Student: What is the target?

Tutor: A DUF5655 domain-containing protein from Eubacteriales, possibly just one domain of it. The site spans several strands and their loops.

Student: Here is the target: MDVLRFFDRRPRELELYQAFAAKVLAARPDTHIRVLKSQITLENRHGFAFVSLPRRKVGEPSVVVSIGLPYRISSPRIWMAVEPYPNRWTHHLLLSDETQLDAELMGWITEAAAFAAAK

And the starting nanobody, numbered sequentially: QVQLQESGGGLVQPGGSLRLSCAASGSSISNYIMGWYRQPPGKQREWVATIRPDGRTNYADSVKGRFAISRDNAKNTVYLQMNDLKPEDTAVYYCNAVWGSDDSWGQGTQVTVSS

Predicted structure:
């Protein structure tokens, strides 16, 4: 219900989110998901991954996946990255197709989950 | 998205003090990493200070010992106490809030330090 409201009139974005969430839950079944006004959080002890809608124009229906790591990922897949304080990097990726839910992305999710759990 | 509005800027003499406020609305700031940035005339925006949800702080070297960032989650507000102001502190000061995918900015408040 809250997920449907979050993706109101955005059926493709909903499909992308559902595919992402299903993969994360399959790998990490203890994940807690909260649907907030502007983002969906996936958390263990803390939020390790976040899903939102792009705030800037993009060429096709997409969701933004955001993850926190103690280092900066060096990959062209990283749409944006910010370090709000030393050794804490937030990365933003666009997800526009289910084939992008690959071993590389799921590896970053695993690292983000470990980073969040250690705090 | 959290909405941010800065206030408290103005004209002050060297050696003076100002306290900036950043009032947040639309969401509680309790989970946000809150920060202050500034953009001096003709320069790129630069980081000033950060306060984490747990209260830990970090400062740029140029302001350490002179500026203090604080947060009041009950009032949904972040502050920057600026002491011993110098002409090089002249800038537009921006509040920033980061939590997950939310990376929000205020519109800025002008601080001018001049004799």
């Amino acid at each position: 219900m809250d997920v449907l409201r979050f993706f109101d009139r955005r059926p493709r974005e909903l499909e992308l989110y559902q595919a992402f969430a299903a993969k994360v839950l399959a790998a990490r079944p203890d994940t807690h998901i909260r649907v907030l006004k502007s983002q969906i959080t996936l958390e263990n002890r803390h939020g390790f991954a976040f899903v939102s809608l792009p705030r800037r124009k993009v060429g096709e229906p997409s969701v933004v996946v955001s993850i926190g790591l103690p280092y900066r990922i060096s990959s062209p897949r990283i749409w944006m990255a910010v370090e709000p304080y030393p050794n804490r990097w937030t990365h933003h990726l666009l997800l526009s197709d289910e084939t992008q839910l690959d071993a590389e992305l799921m590896g970053w999710i695993t690292e983000a989950a470990a980073f969040a759990a250690a705090k | 998205q959290v909405q941010l509005q800065e206030s408290g800027g103005g004209l002050v003499q060297p050696g003076g003090s100002l306290r900036l406020s950043c009032a947040a609305s639309g969401s509680s700031i309790s989970n946000y990493i809150m920060g202050w940035y500034r953009q001096p005339p003709g320069k790129q925006r630069e980081w000033v200070a950060t306060i984490r949800p747990d209260g830990r702080t970090n400062y740029a070297d140029s302001v350490k010992g002179r500026f203090a960032i604080s947060r009041d989650n009950a009032k949904n507000t972040v502050y920057l106490q600026m002491n011993d102001l110098k002409p090089e502190d002249t800038a537009v000061y921006y509040c920033n809030a980061v939590w997950g995918s939310d990376d929000s900015w205020g519109q800025g408040t002008q601080v001018t330090v001049s004799s």

Tutor: All structures and binding effects here are computed, and none has been tested experimentally. Each design edits the working design, the best so far, which changes only when I say so.

Student: The binder's Thr50, in CDR2, hydrogen-bonds to the backbone of target Pro84 and rests against Tyr85. How does T50S alter the interaction?

Tutor: It is predicted to be greatly enhanced, and this becomes the working design. Serine keeps the bond but leaves Tyr85, while binder Val98 reaches Pro84. Shedding a methyl may let that target loop settle closer.

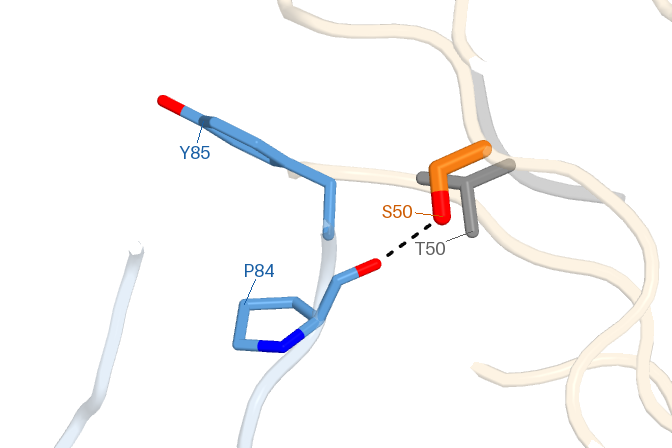
T50S beside target Pro84 and Tyr85, with the old side chain gray, the new one orange and target residues blue. Only one of the repeated predictions is pictured each time, with dashes for its possible hydrogen bonds; the description keeps to bonds found in a majority of the models.

Student: Binder Asn58 lies against target Tyr85 and Pro86, and Ser101, in CDR3, hydrogen-bonds to target Gln39 and Ser52. What does N58Y+S101A do to affinity?

Tutor: It raises predicted affinity, and both edits join the working design. Tyr58 offers the same neighbors a broader surface, and Ala101's backbone bonds to target Gln39 and Arg55. Either could be responsible.

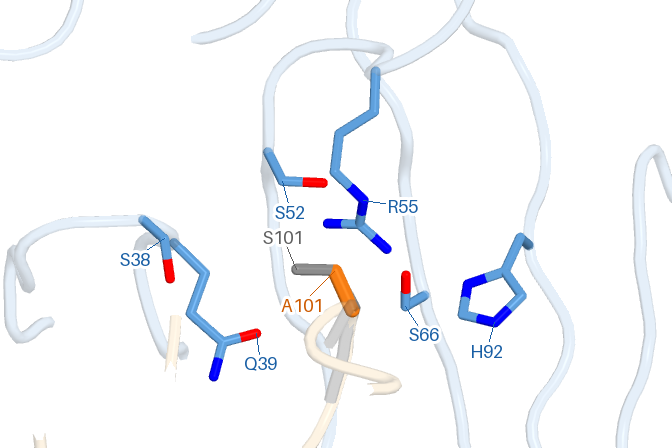
S101A near target Gln39, Ser52 and Arg55.

Student: Binder Ser50 bonds to target Pro84, and Gly100 grazes target Gln39, Phe50, Ser66, Thr90 and His92. Does S50G+G100T reduce affinity?

Tutor: Yes, sharply in the prediction, with no reliable binding pose. Gly50 lacks the bonding hydroxyl, and Thr100 may crowd the target.

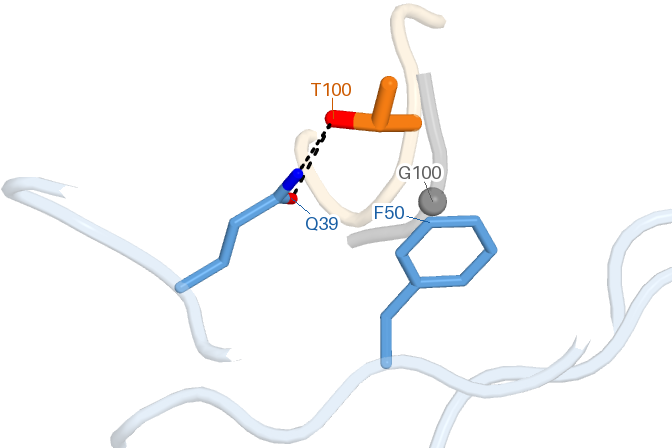
G100T with target Gln39 and Phe50.

Student: Binder Arg52, in CDR2, leans on target Tyr85. Gain, loss or no change from R52L?

Tutor: A large predicted loss. Leucine still touches Tyr85, so the contacts don't explain it.

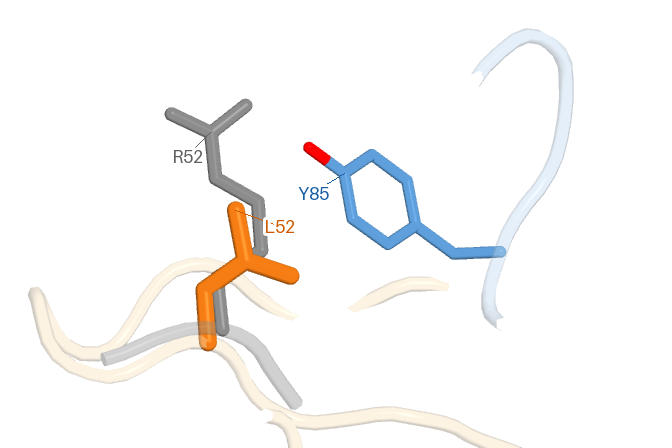
R52L beside target Tyr85.

Student: Binder Ile33, in CDR1, meets target Pro84, Tyr85 and Arg88, and Ser50 bonds to Pro84. Does the I33L+S50W variant lose affinity?

Tutor: Yes, much of its predicted affinity, and its placement is uncertain. Tryptophan may be too bulky for serine's spot, though Leu33 could also be responsible.

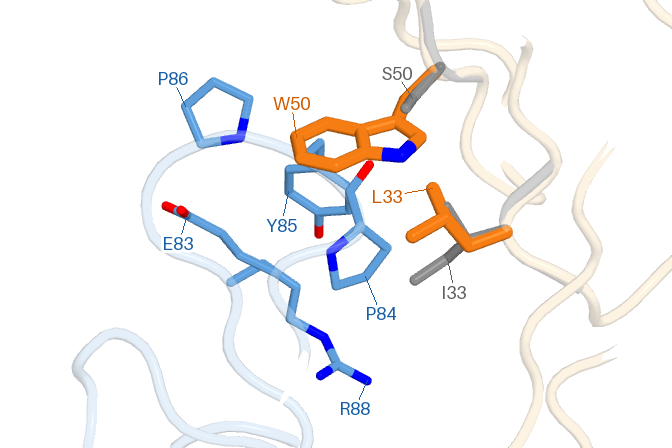
I33L+S50W laid onto the earlier design's pose, by target Pro84, Tyr85 and Arg88.

Student: Binder Gly100 skims the target around Phe50, and Asp102 brushes target Gln39. G100A+D102N: good or bad for binding?

Tutor: Bad; predicted binding drops steeply. Ala100 meets Phe50, and Asn102 bonds to target Ser38 and Gln39. But binder Val98 leaves Pro84 and Trp99 loses its backbone bond to Gln39, suggesting CDR3 shifts.

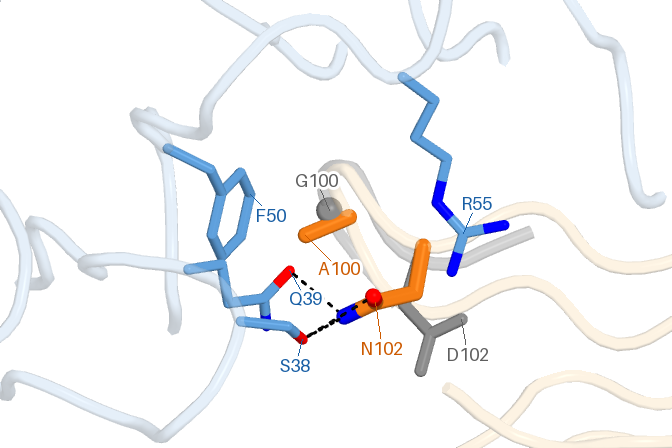
G100A+D102N near target Ser38, Gln39 and Phe50.

Student: Binder Gly26, in CDR1, hardly reaches target Lys37, while Tyr58 covers target Tyr85 and Pro86. How does G26M+Y58R alter the interaction?

Tutor: It is greatly diminished in the model. Met26 finds no stable partner, and Arg58 keeps only Tyr85, which binder Trp47 and Ser50 now also touch. Losing Pro86 may contribute.

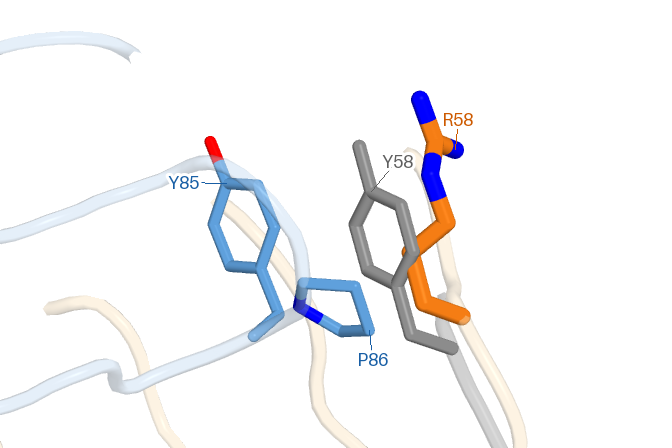
Y58R beside target Tyr85 and Pro86.

Student: Binder Asp103 lightly touches target Arg55 and Val82. With Tyr58 on Tyr85 and Pro86, what does Y58L+D103E do?

Tutor: It lowers predicted affinity greatly. Glu103 meets Val82, binder Tyr37 bonds to the backbone of target Glu83 and Pro84, and binder Trp47 reaches Tyr85. Yet Leu58 misses Pro86, again a possible cause.

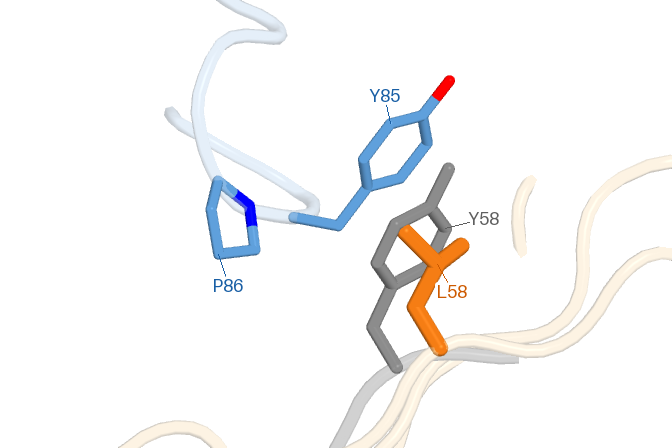
Y58L beside target Tyr85 and Pro86.

Student: Binder Trp99 lies on target Leu36 and Phe50, its backbone bonded to Gln39. Does W99N reduce affinity?

Tutor: Yes, a large drop is predicted. The backbone bond survives, but both nonpolar contacts vanish. Small, polar asparagine probably cannot cover that hydrophobic patch.

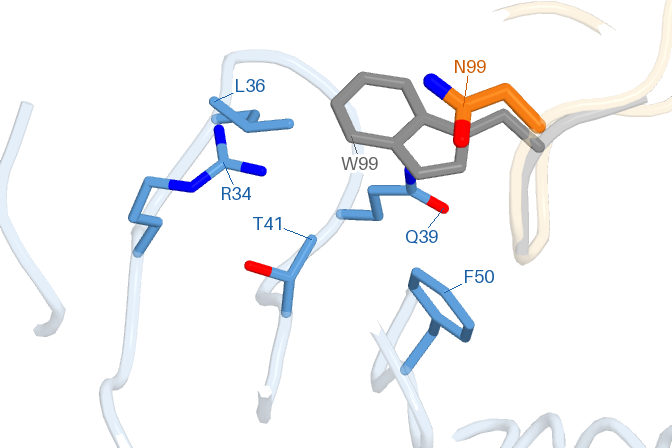
W99N with target Leu36, Gln39 and Phe50.

Student: Back to binder Ile33, against target Pro84, Tyr85 and Arg88. Gain, loss or no change from I33L alone?

Tutor: A large predicted loss, without a dependable pose. Leucine matches isoleucine's size but branches farther from the backbone, so shape probably matters. It could account for the I33L+S50W result by itself.

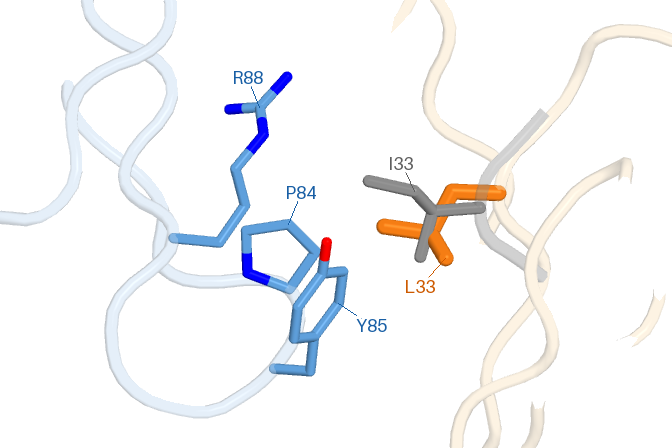
I33L near target Pro84, Tyr85 and Arg88.

Student: Binder Tyr58 covers target Tyr85 and Pro86, and Ala101's backbone bonds to target Gln39 and Arg55. Does Y58S+A101P lose affinity?

Tutor: Yes, predicted affinity falls. Ser58 scarcely reaches its partners. Pro101 touches target Gln39, Phe50 and Ser52 but has no backbone NH to donate. Its backbone bonds disappear, as does binder Trp99's, so either edit may cost something.

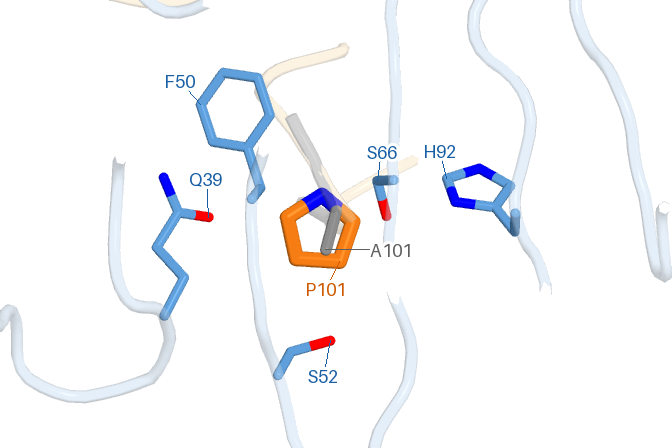
A101P among target Gln39, Phe50 and Ser52.

Student: With binder Arg52 on target Tyr85 and Ala101 bonded to Gln39 and Arg55, is R52I+A101W good or bad?

Tutor: Bad; modeled binding drops. Ile52 keeps Tyr85. Trp101 retains the backbone bonds, adds one to target Leu53, and touches target Ser52, Arg55, Val64, Trp79, Met80 and His92. Despite that and other gains, binder Tyr58 loses Pro86, so the larger side chain may shift the fit.

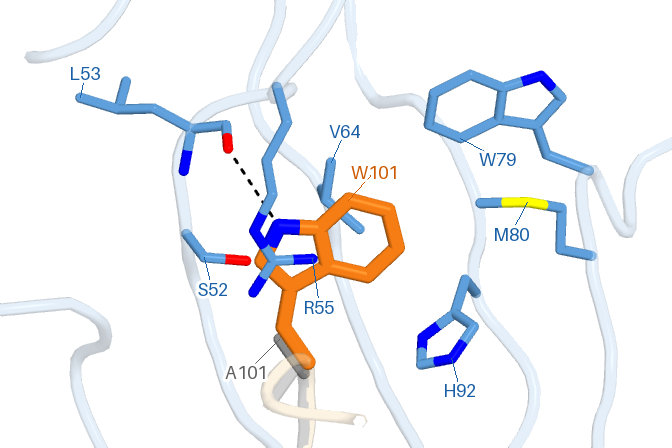
A101W among target Ser52, Arg55, Trp79 and His92.

Student: How does I33V alter the interaction, given binder Ile33's contacts with target Pro84, Tyr85 and Arg88?

Tutor: It leaves the predicted interaction about the same, so Ile33 stays. Valine loses Arg88 but keeps the others. Like isoleucine, it branches right beside the backbone, which may be what fits here.

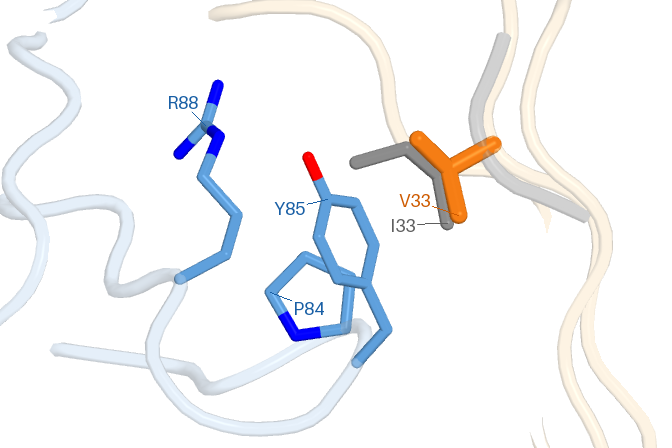
I33V near target Pro84, Tyr85 and Arg88.

Student: What does R52P do, replacing the binder arginine on target Tyr85?

Tutor: Nothing meaningful; predicted affinity holds steady, and Arg52 stays. Proline keeps Tyr85, binder Trp47 and Ser50 join it there, and Trp47 bonds to target Pro84's backbone. The positive charge seems dispensable.

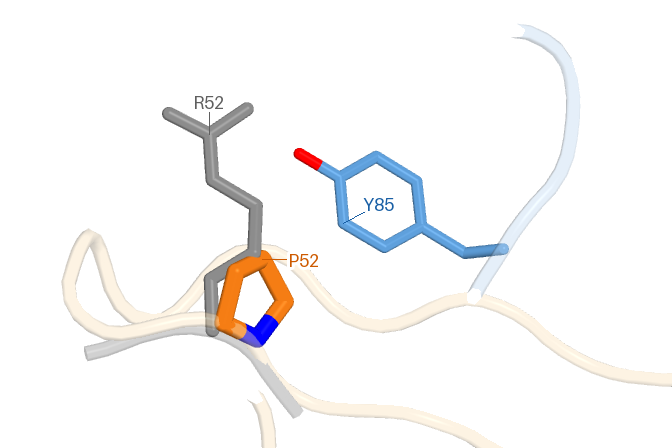
R52P beside target Tyr85.

Student: Binder Gly100 just skims target Gln39, Phe50 and their neighbors. Does G100A alone reduce affinity?

Tutor: Yes, greatly in the prediction. The methyl meets Phe50, but binder Trp99 again loses its bond to Gln39. This spot probably needs glycine's small size or backbone freedom, consistent with both earlier designs that replace it.

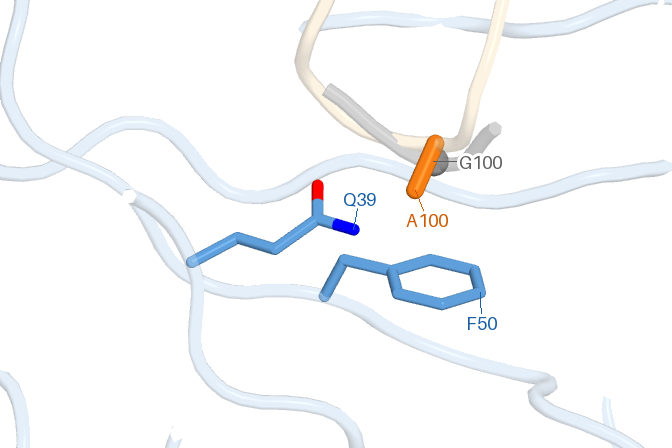
G100A with target Gln39 and Phe50.

Student: Binder Arg52 touches target Tyr85, and Tyr58 touches Tyr85 and Pro86. Gain, loss or no change from R52L+Y58D?

Tutor: A predicted gain, and this becomes the working design. Leu52 meets target Tyr85 and Arg88, and Asp58 keeps both Tyr85 and Pro86. Binder Ser50 touches Tyr85 and Thr57's backbone bonds to it, though binder Arg56 nears the like-charged Arg88. Since R52L alone fares much worse, Asp58 makes the difference alongside it, perhaps by letting CDR2 reseat. Y58D alone is untested.

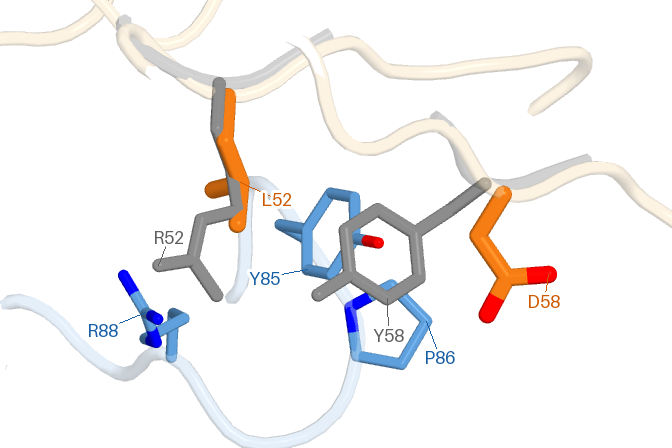
R52L+Y58D with target Tyr85, Pro86 and Arg88.

Student: Binder Ile33 now touches target Pro84 and Tyr85, and Ala101's backbone bonds to target Gln39. Does I33M+A101V lose affinity?

Tutor: Yes, a large loss is predicted, with no trustworthy pose. Methionine lacks the branch that isoleucine and valine share, though Val101 could also disturb CDR3.

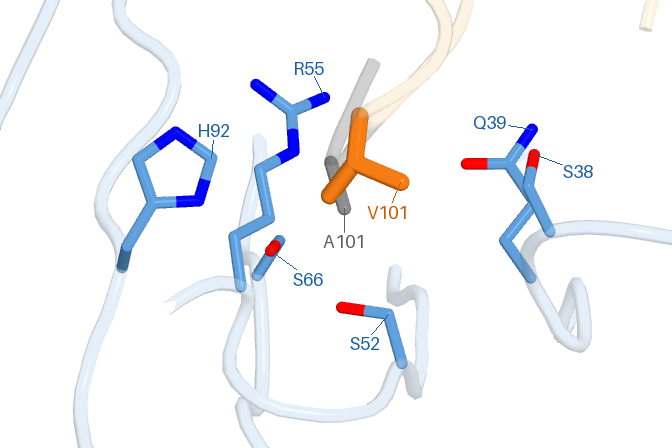
A101V near target Gln39, Ser52 and Arg55.

Student: Which design is best overall?

Tutor: T50S+R52L+N58D+S101A relative to the start, with far better predicted binding and a confidently modeled interface. Its sequence is: QVQLQESGGGLVQPGGSLRLSCAASGSSISNYIMGWYRQPPGKQREWVASILPDGRTDYADSVKGRFAISRDNAKNTVYLQMNDLKPEDTAVYYCNAVWGADDSWGQGTQVTVSS

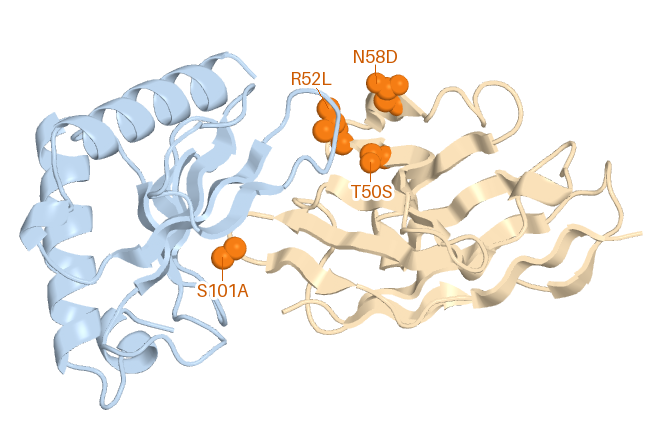
The final complex, with the target pale blue, the binder pale orange and side chains that differ from the start as orange spheres.

Student: So what does this target want from a binder?

Tutor: The predictions favor holding two patches. On the target's Pro84, Tyr85 and Pro86 loop, they favor isoleucine or valine at binder position 33, a small hydrogen-bonding serine at 50, and a residue at 58 that keeps Pro86 in reach. Leu52 is favored only together with Asp58.

Around target Leu36, Gln39 and Phe50, they favor a large aromatic Trp99, glycine at 100 and a small Ala101, with the backbones of 99 and 101 bonded to Gln39.

They disfavor leucine at 33, a small polar residue at 99 and even a methyl at 100. Larger residues at 101 also fare worse, though only ever alongside other edits. Extra contacts alone are no sign of better predicted binding, especially when existing ones are lost.